# Side-chain recognition between a minibinder and FliS

The binder covers a mostly helical surface of the flagellar secretion chaperone FliS, where aliphatic side chains, a tyrosine and glycines lie among polar and charged groups. The binder has 75 residues and meets this surface with its second and third helices. Every structure and outcome described here is predicted, and none rests on a binding measurement.

Target sequence: MRGSIKKYQNNNLAFVEQADPHTLISLIMQHILGNLAGAKGAIDRKEIENKNKMLGKVIGLIGELQDSLDMEKGGEISENLYNLYTYMITQVSKANFTNSPEPLTEVISLISEIKSGWDGIPQEIRQQYNK

Starting binder: DYEKYAEELNELSDEILRLIRKFKKKGDNDAAKLLFLIYKLIRSFIKNKVSEEIIKIFITVFKRILKIFEFKLEK

Predicted structure:
């Protein structure tokens, strides 16, 4: 779904054009968490098509987090984050194929903690490290 | 002050290694793999001398992640 992320990046809205990269990454993480929670509910209600749609969106959004990493300036930190995100994609795919919510719970916990740290970075530092 | 935070990260990485061994013994290889990736991330913060402000923030993040896996181990 191209929804709010595409809308925020679209040149048609001046407010969206002014969104900084830190805010966009925070929004990506927020959408990941929402779709993970929705997918857990869909698994509980056995709504297979909704689960597939939501988890597919999660995988794509985690891929956007990977694409946002500065592998040159971030060095080993960016490489390790990339690998952690890859593992999360693997766990989301596992939950999707097995219709099991347990791998999603772990990913929710990890993304929640990473987002907490990301959101706590002061504005003056954000330009130096985009993680 | 940076050396104090680096030492705290070292202690956290040691605790993560202990958890990895416990999860492997329990047969939860997925948790052990995930903890190893977190261990490597902590080591990279120490090695790259991340700014003091960022390291303080992420020490809190790593401590919370450690607690999550400690609770999981008890279940």
């Amino acid at each position: 779904m191209r929804g709010s992320i595409k809308k925020y990046q679209n040149n048609n809205l001046a407010f969206v054009e002014q969104a900084d990269p830190h805010t966009l990454i925070s929004l990506i993480m927020q959408h990941i968490l929402g779709n993970l929670a929705g997918a857990k509910g869909a698994i509980d209600r056995k709504e297979i098509e909704n689960k597939n749609k939501m988890l597919g969106k999660v995988i794509g959004l985690i891929g956007e987090l990977q694409d946002s990493l500065d592998m040159e300036k971030g060095g080993e930190i960016s490489e390790n984050l990339y690998n952690l995100y890859t593992y999360m994609i693997t766990q989301v795919s596992k939950a999707n194929f097995t219709n099991s919510p347990e791998p999603l719970t772990e990913v929710i916990s990890l993304i929640s903690e990473i987002k907490s740290g990301w959101d706590g970075i002061p504005q003056e530092i954000r330009q130096q490290y985009n993680k | 002050d940076y050396e104090k935070y680096a030492e705290e990260l070292n202690e956290l990485s040691d605790e993560i290694l202990r958890l990895i061994r416990k999860f492997k013994k329990k047969g939860d290889n997925d948790a052990a793999k995930l903890l190893f990736l977190i261990y490597k991330l902590i080591r990279s913060f120490i090695k790259n001398k991340v700014s003091e402000e960022i390291i303080k923030i992420f020490i809190t993040v790593f401590k919370r992640i450690l607690k999550i896996f400690e609770f999981k181990l008890e279940k």

Binder helix 2 lies along target residues E76 to K94, and helix 3 along E106 to Y129. Each variant mutates the parent, meaning the best binder design up to that point.

## 1. V61A

V61A underperforms the starting design in silico. In the parent, this helix 3 valine rests against target E113, whereas the alanine variant cannot be placed reliably on FliS. Losing two methyl groups may loosen the packing, although there is no dependable structure to confirm it.

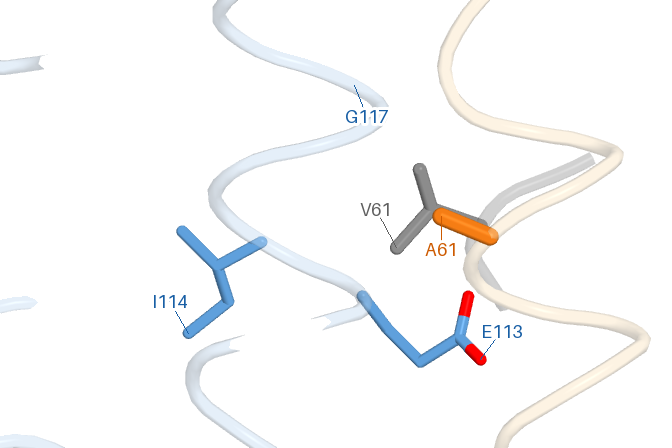
V61A near target E113, I114 and G117, with the old side chain gray, the new one orange and target residues blue. In every panel, a dashed line is a polar contact in that particular model; the text goes by what most predictions agree on, which may be fewer bonds.

## 2. L34A+N48D+R64N

With L34A+N48D+R64N, the modelled interface improves greatly. On helix 2, A34 keeps the leucine's contact with target Y87 but gives up L110, and binder I38 now reaches target L84. D48 still lies against target I77 and adds hydrogen bonds to the backbone of E76 and I77, a role that suits a carboxylate. On helix 3, N64 hydrogen-bonds to target E113 and stays packed against it, while the arginine's salt bridge to E113 and hydrogen bond to S116 disappear.

Backbone anchoring and a closer fit of helix 2 are plausible causes, but no mutation can be credited alone. All three are carried forward in the new parent.

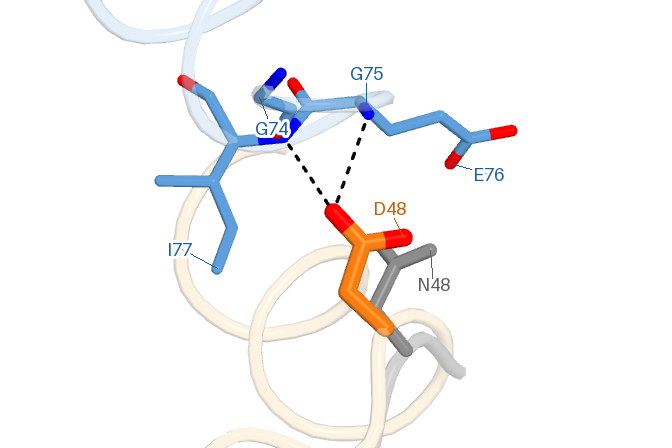
N48D beside target G74, G75, E76 and I77.

## 3. K40N+F58W+V61A

The predicted effect of K40N+F58W+V61A is strongly negative. On helix 2, N40 keeps the backbone hydrogen bond to target N80. On helix 3, W58 retains target G117, bonds to its backbone and reaches I114, while A61 still touches E113. Binder I57 also gains target G120. These richer contacts do not explain the loss. V61A was unfavorable alone in the earlier parent and may contribute again.

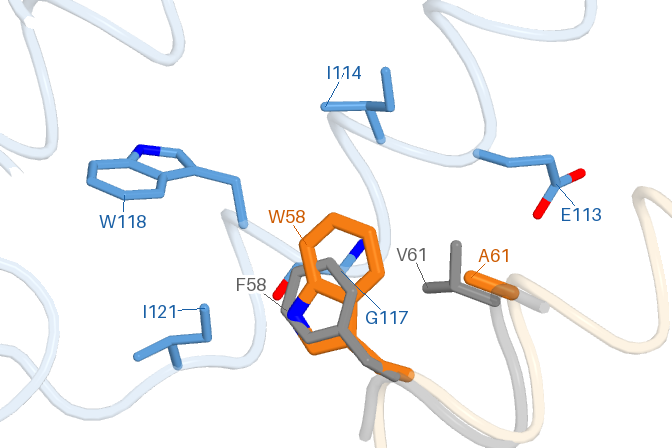
F58W and V61A with target E113, I114, G117, W118 and I121.

## 4. L37Q+L41Y+S44I

L37Q+L41Y+S44I is predicted to bind far more weakly. In the parent's helix 2, L37 covers target N83, L84 and Y87, and L41 covers I77, N80 and L81. Binder S44 sits against target E76 and I77 and hydrogen-bonds to N80. The variant has no trustworthy docked arrangement. Added polarity at 37, added bulk at 41 and the missing hydroxyl at 44 could each disturb this face.

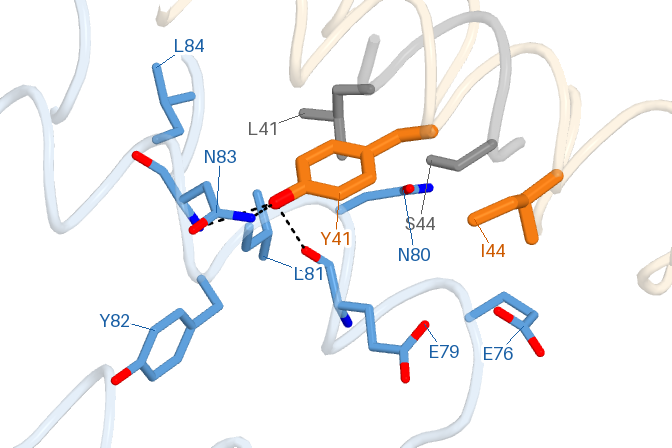
L41Y and S44I among target residues including E76, N80, L81 and L84.

## 5. I57P

I57P leaves predicted binding essentially unchanged, so the parent keeps isoleucine. Proline retains target G117 and trades I121 for G120, while binder I54 picks up target I121 and binder F58 picks up W118. Proline usually strains a helix, but its position early in helix 3 and the adjustments of its neighbors may offset the cost.

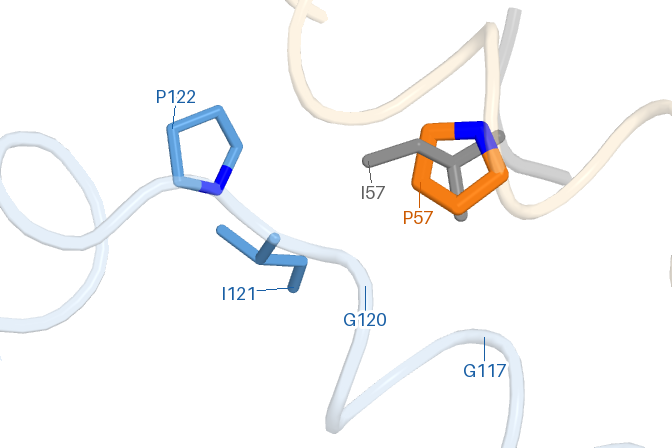
I57P facing target G117, G120, I121 and P122.

## 6. L37V+K47R+F58Q

The modelled interface deteriorates sharply with L37V+K47R+F58Q. The shorter V37 touches target N80, N83 and L84 but misses Y87. R47 preserves the salt bridge to target E76 without the lysine's packing, and Q58 leaves G117 with no stable partner in its place.

Elsewhere on helix 2, K33 loses target Y87, D30 exchanges its backbone hydrogen bond to Y87 for packing, and K40 loses its bond to N80. Binder I54 and I57 gain target I121 and G120, respectively. The pattern suggests that helix 2 is less well seated.

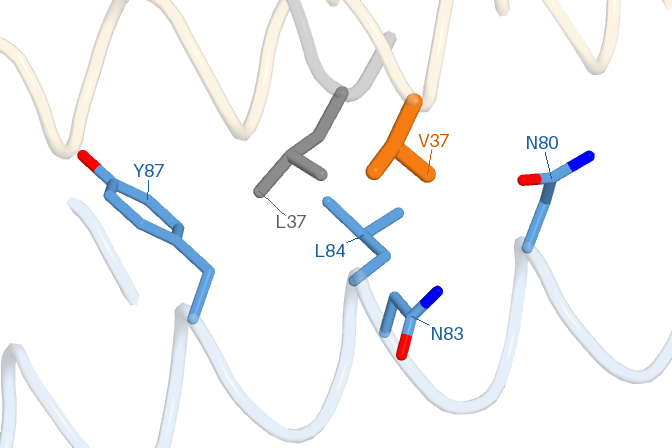
L37V with target N80, N83, L84 and Y87.

## 7. F45M+K47Y+I57T

In silico, F45M+K47Y+I57T underperforms by a wide margin. M45 keeps the contact with target I77, but uncharged Y47 forfeits both the salt bridge and the packing with E76. T57 keeps target G117 and shifts from I121 to G120. Binder L41 also loses target L81, and D48 loses its bonds to the target backbone. Weaker anchoring at the end of helix 2 is a likely reason, though the mutations are not separated.

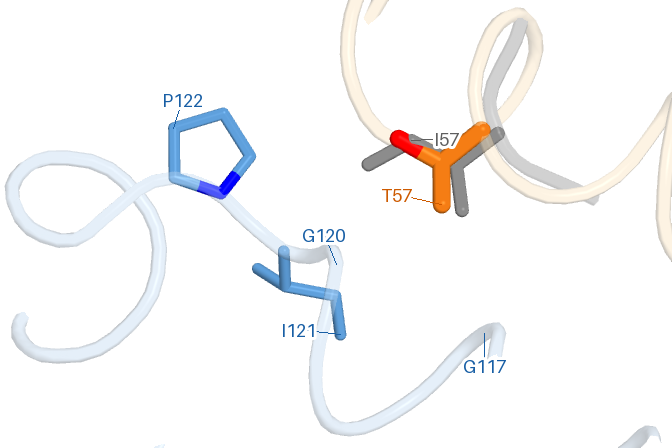
I57T alongside target G117, G120, I121 and P122.

## 8. F69R

F69R has a large negative predicted effect. The helix 3 phenylalanine leans on target E106, and arginine keeps that contact while adding a salt bridge. The contacts therefore leave the result unexplained. The aromatic ring may provide nonpolar packing, perhaps within the binder, that a flexible charged chain cannot replace.

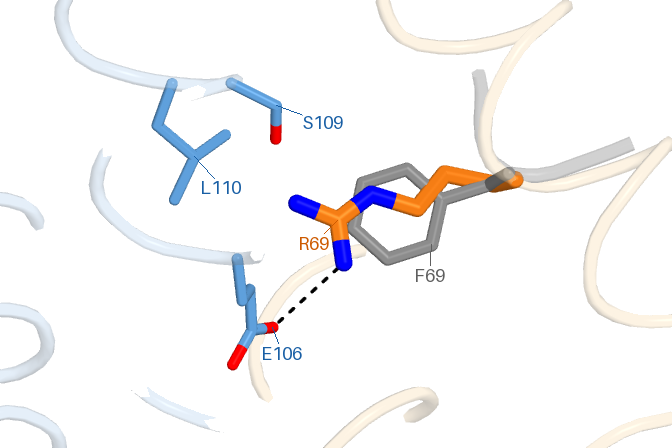
F69R near target E106, S109 and L110.

## 9. K40G

Much weaker binding is predicted for K40G. The hydrogen bond to target N80 survives, as it uses the binder's backbone. With no lost contact to blame, one inference is that glycine destabilizes the middle of helix 2, besides removing a positive charge.

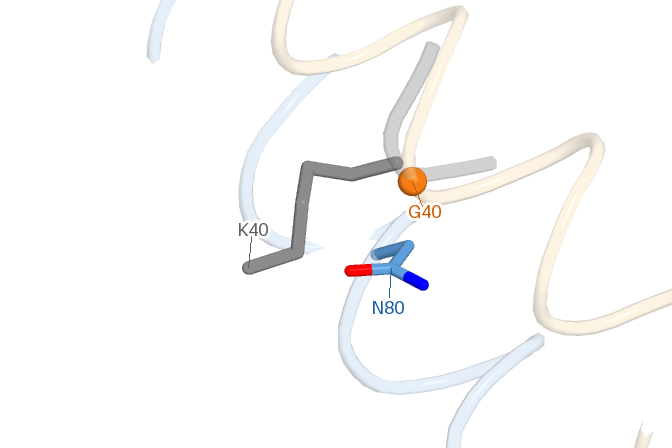
K40G next to target N80.

## 10. L41I

L41I markedly underperforms the parent in silico. Leucine touches target I77, N80 and L81, whereas isoleucine touches N80 and L84. The two have equal size and similar hydrophobicity, so shape probably matters: branching closer to the backbone appears to put I77 and L81 out of reach.

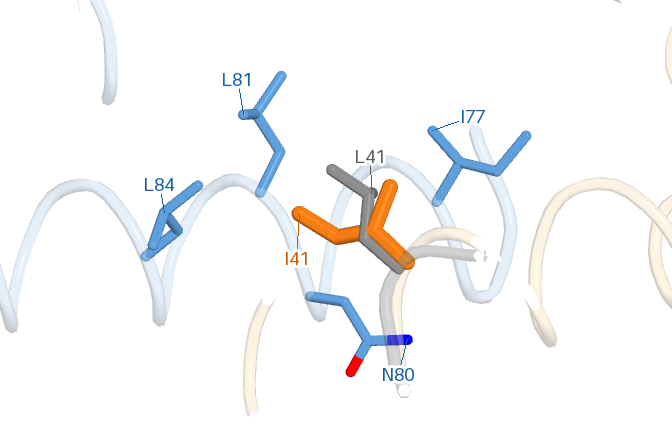
L41I amid target I77, N80, L81 and L84.

## 11. E53L+I57V+F58Y

For E53L+I57V+F58Y, all on helix 3, the predicted effect is negative. L53 keeps target I125, Y58 keeps G117, and V57 retains G117 while exchanging I121 for G120. Proline makes the same exchange at no evident cost, so that shift alone is a poor explanation. The lost charge or the added hydroxyl may matter instead.

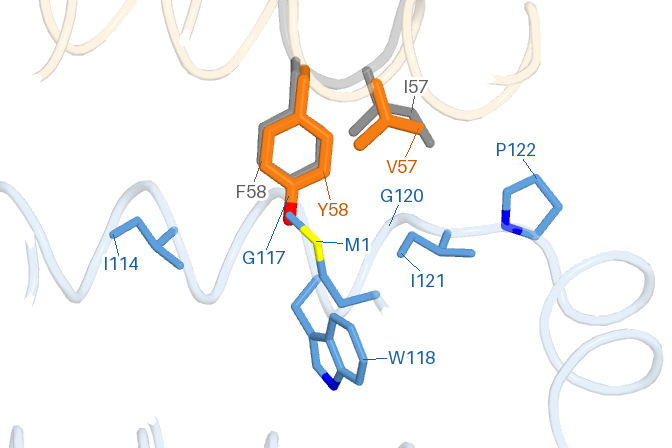
I57V and F58Y with target residues including I114, G117, W118, G120 and I121.

## 12. I38L

I38L makes the modelled interface deteriorate severely. Isoleucine reaches target L84 from helix 2, but leucine finds no lasting contact, and binder D48 loses its hydrogen bond to the backbone of target E76. A local change in branching seems to affect the fit further along the helix.

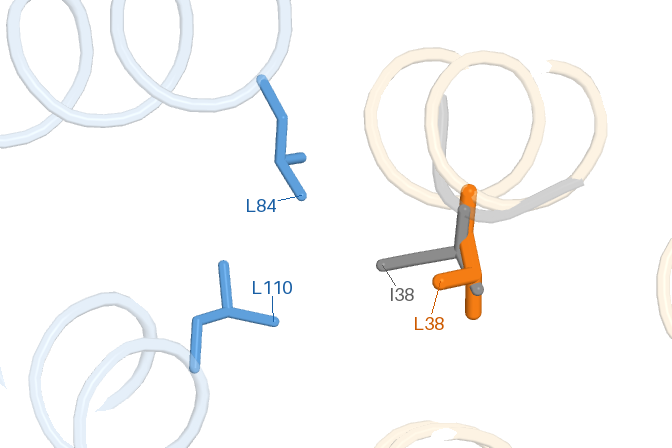
I38L with target L84 and L110.

## 13. A31G+S44E+I57V

A31G+S44E+I57V is expected to bind much more weakly. In the parent, A31 only grazes target E106, S44 fits against E76, I77 and N80, and I57 covers G117 and I121. The variant's placement is too uncertain to assign contacts. Glutamate at 44 could crowd the site and repel target E76, while glycine could loosen the start of helix 2.

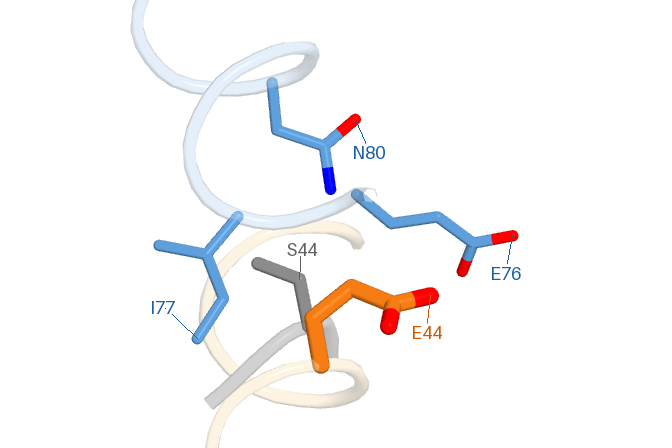
S44E beside target E76, I77 and N80.

## 14. F45G

The predicted effect of F45G is heavily negative. The parent's ring lies against target I77, and without it no reliable binding geometry emerges. Glycine probably costs both hydrophobic cover and stability in helix 2.

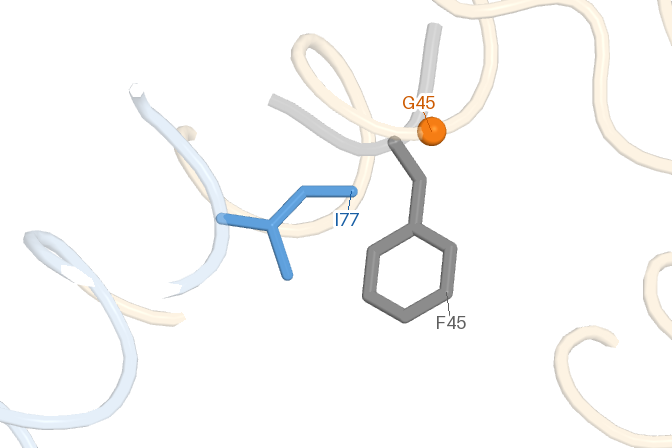
F45G opposite target I77.

## 15. K40E

K40E underperforms in silico. The backbone hydrogen bond to target N80 again persists, so the contacts offer no explanation. Reversing the charge may be unfavorable near an acidic surface. Glutamate suits a helix better than glycine does, which could account for a smaller penalty than that of K40G.

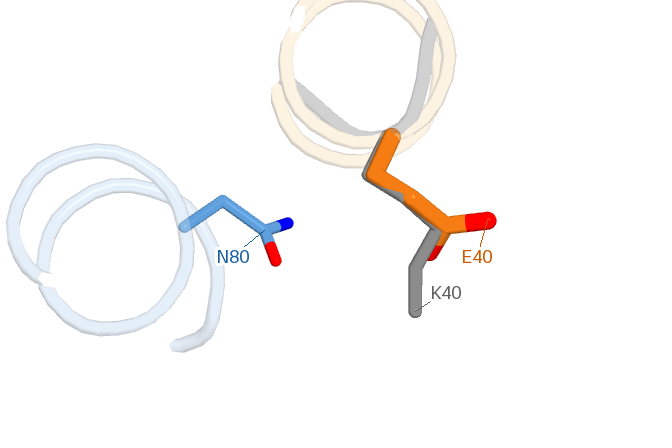
K40E next to target N80.

## 16. K72R

K72R is predicted to bind more tightly. The helix 3 lysine forms a salt bridge with target E106 in the starting design but only brushes it in the parent. Arginine restores the bridge, plausibly because its longer reach and broad guanidinium group meet the carboxylate more easily. The mutation is kept.

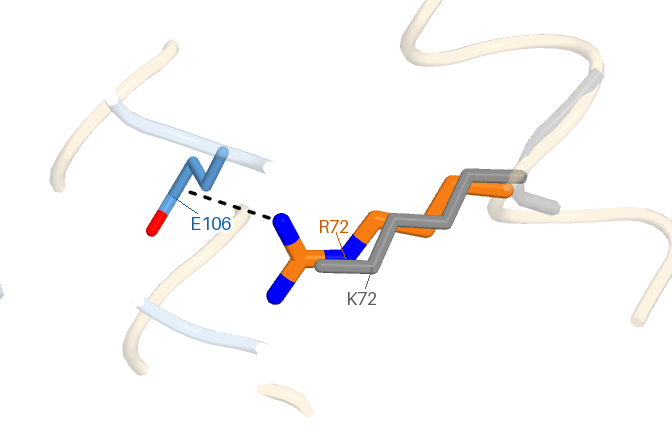
K72R with target E106.

## What FliS wants from a binder

The best design is L34A+N48D+R64N+K72R. It far outperforms the starting binder in silico, and its interface is modelled with confidence.

Final binder: DYEKYAEELNELSDEILRLIRKFKKKGDNDAAKALFLIYKLIRSFIKDKVSEEIIKIFITVFKNILKIFEFRLEK

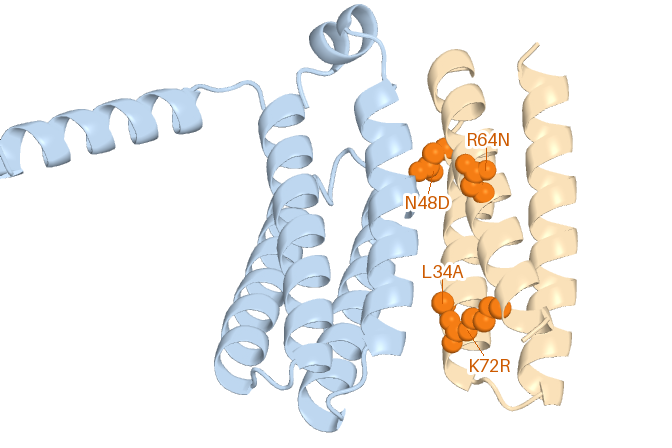
The final complex, with FliS pale blue, the binder pale orange and the side chains that differ from the start as orange spheres.

On helix 2, the predictions favor a precisely shaped hydrophobic face, with L37, I38, L41 and F45 covering target I77, L81, L84 and Y87. Polar anchors flank it: D30 pairs with target K94, the small S44 bonds to N80, K47 pairs with E76, and D48 holds the backbone of E76 and I77. Lysine is preferred at 40, and A34, D48 and N64 are supported as a set.

On helix 3, they favor V61 against target E113, phenylalanine over arginine at 69, and arginine at 72 to reach target E106. Binder I57 and F58 cover target G117. Position 57 tolerates proline, while replacements at 58 fare poorly but are tested only in combination.

The predictions argue against glycine at 40 or 45, an acid at 40, and swapping leucine and isoleucine at 38 or 41. They also show that an added hydrogen bond or salt bridge need not improve a design.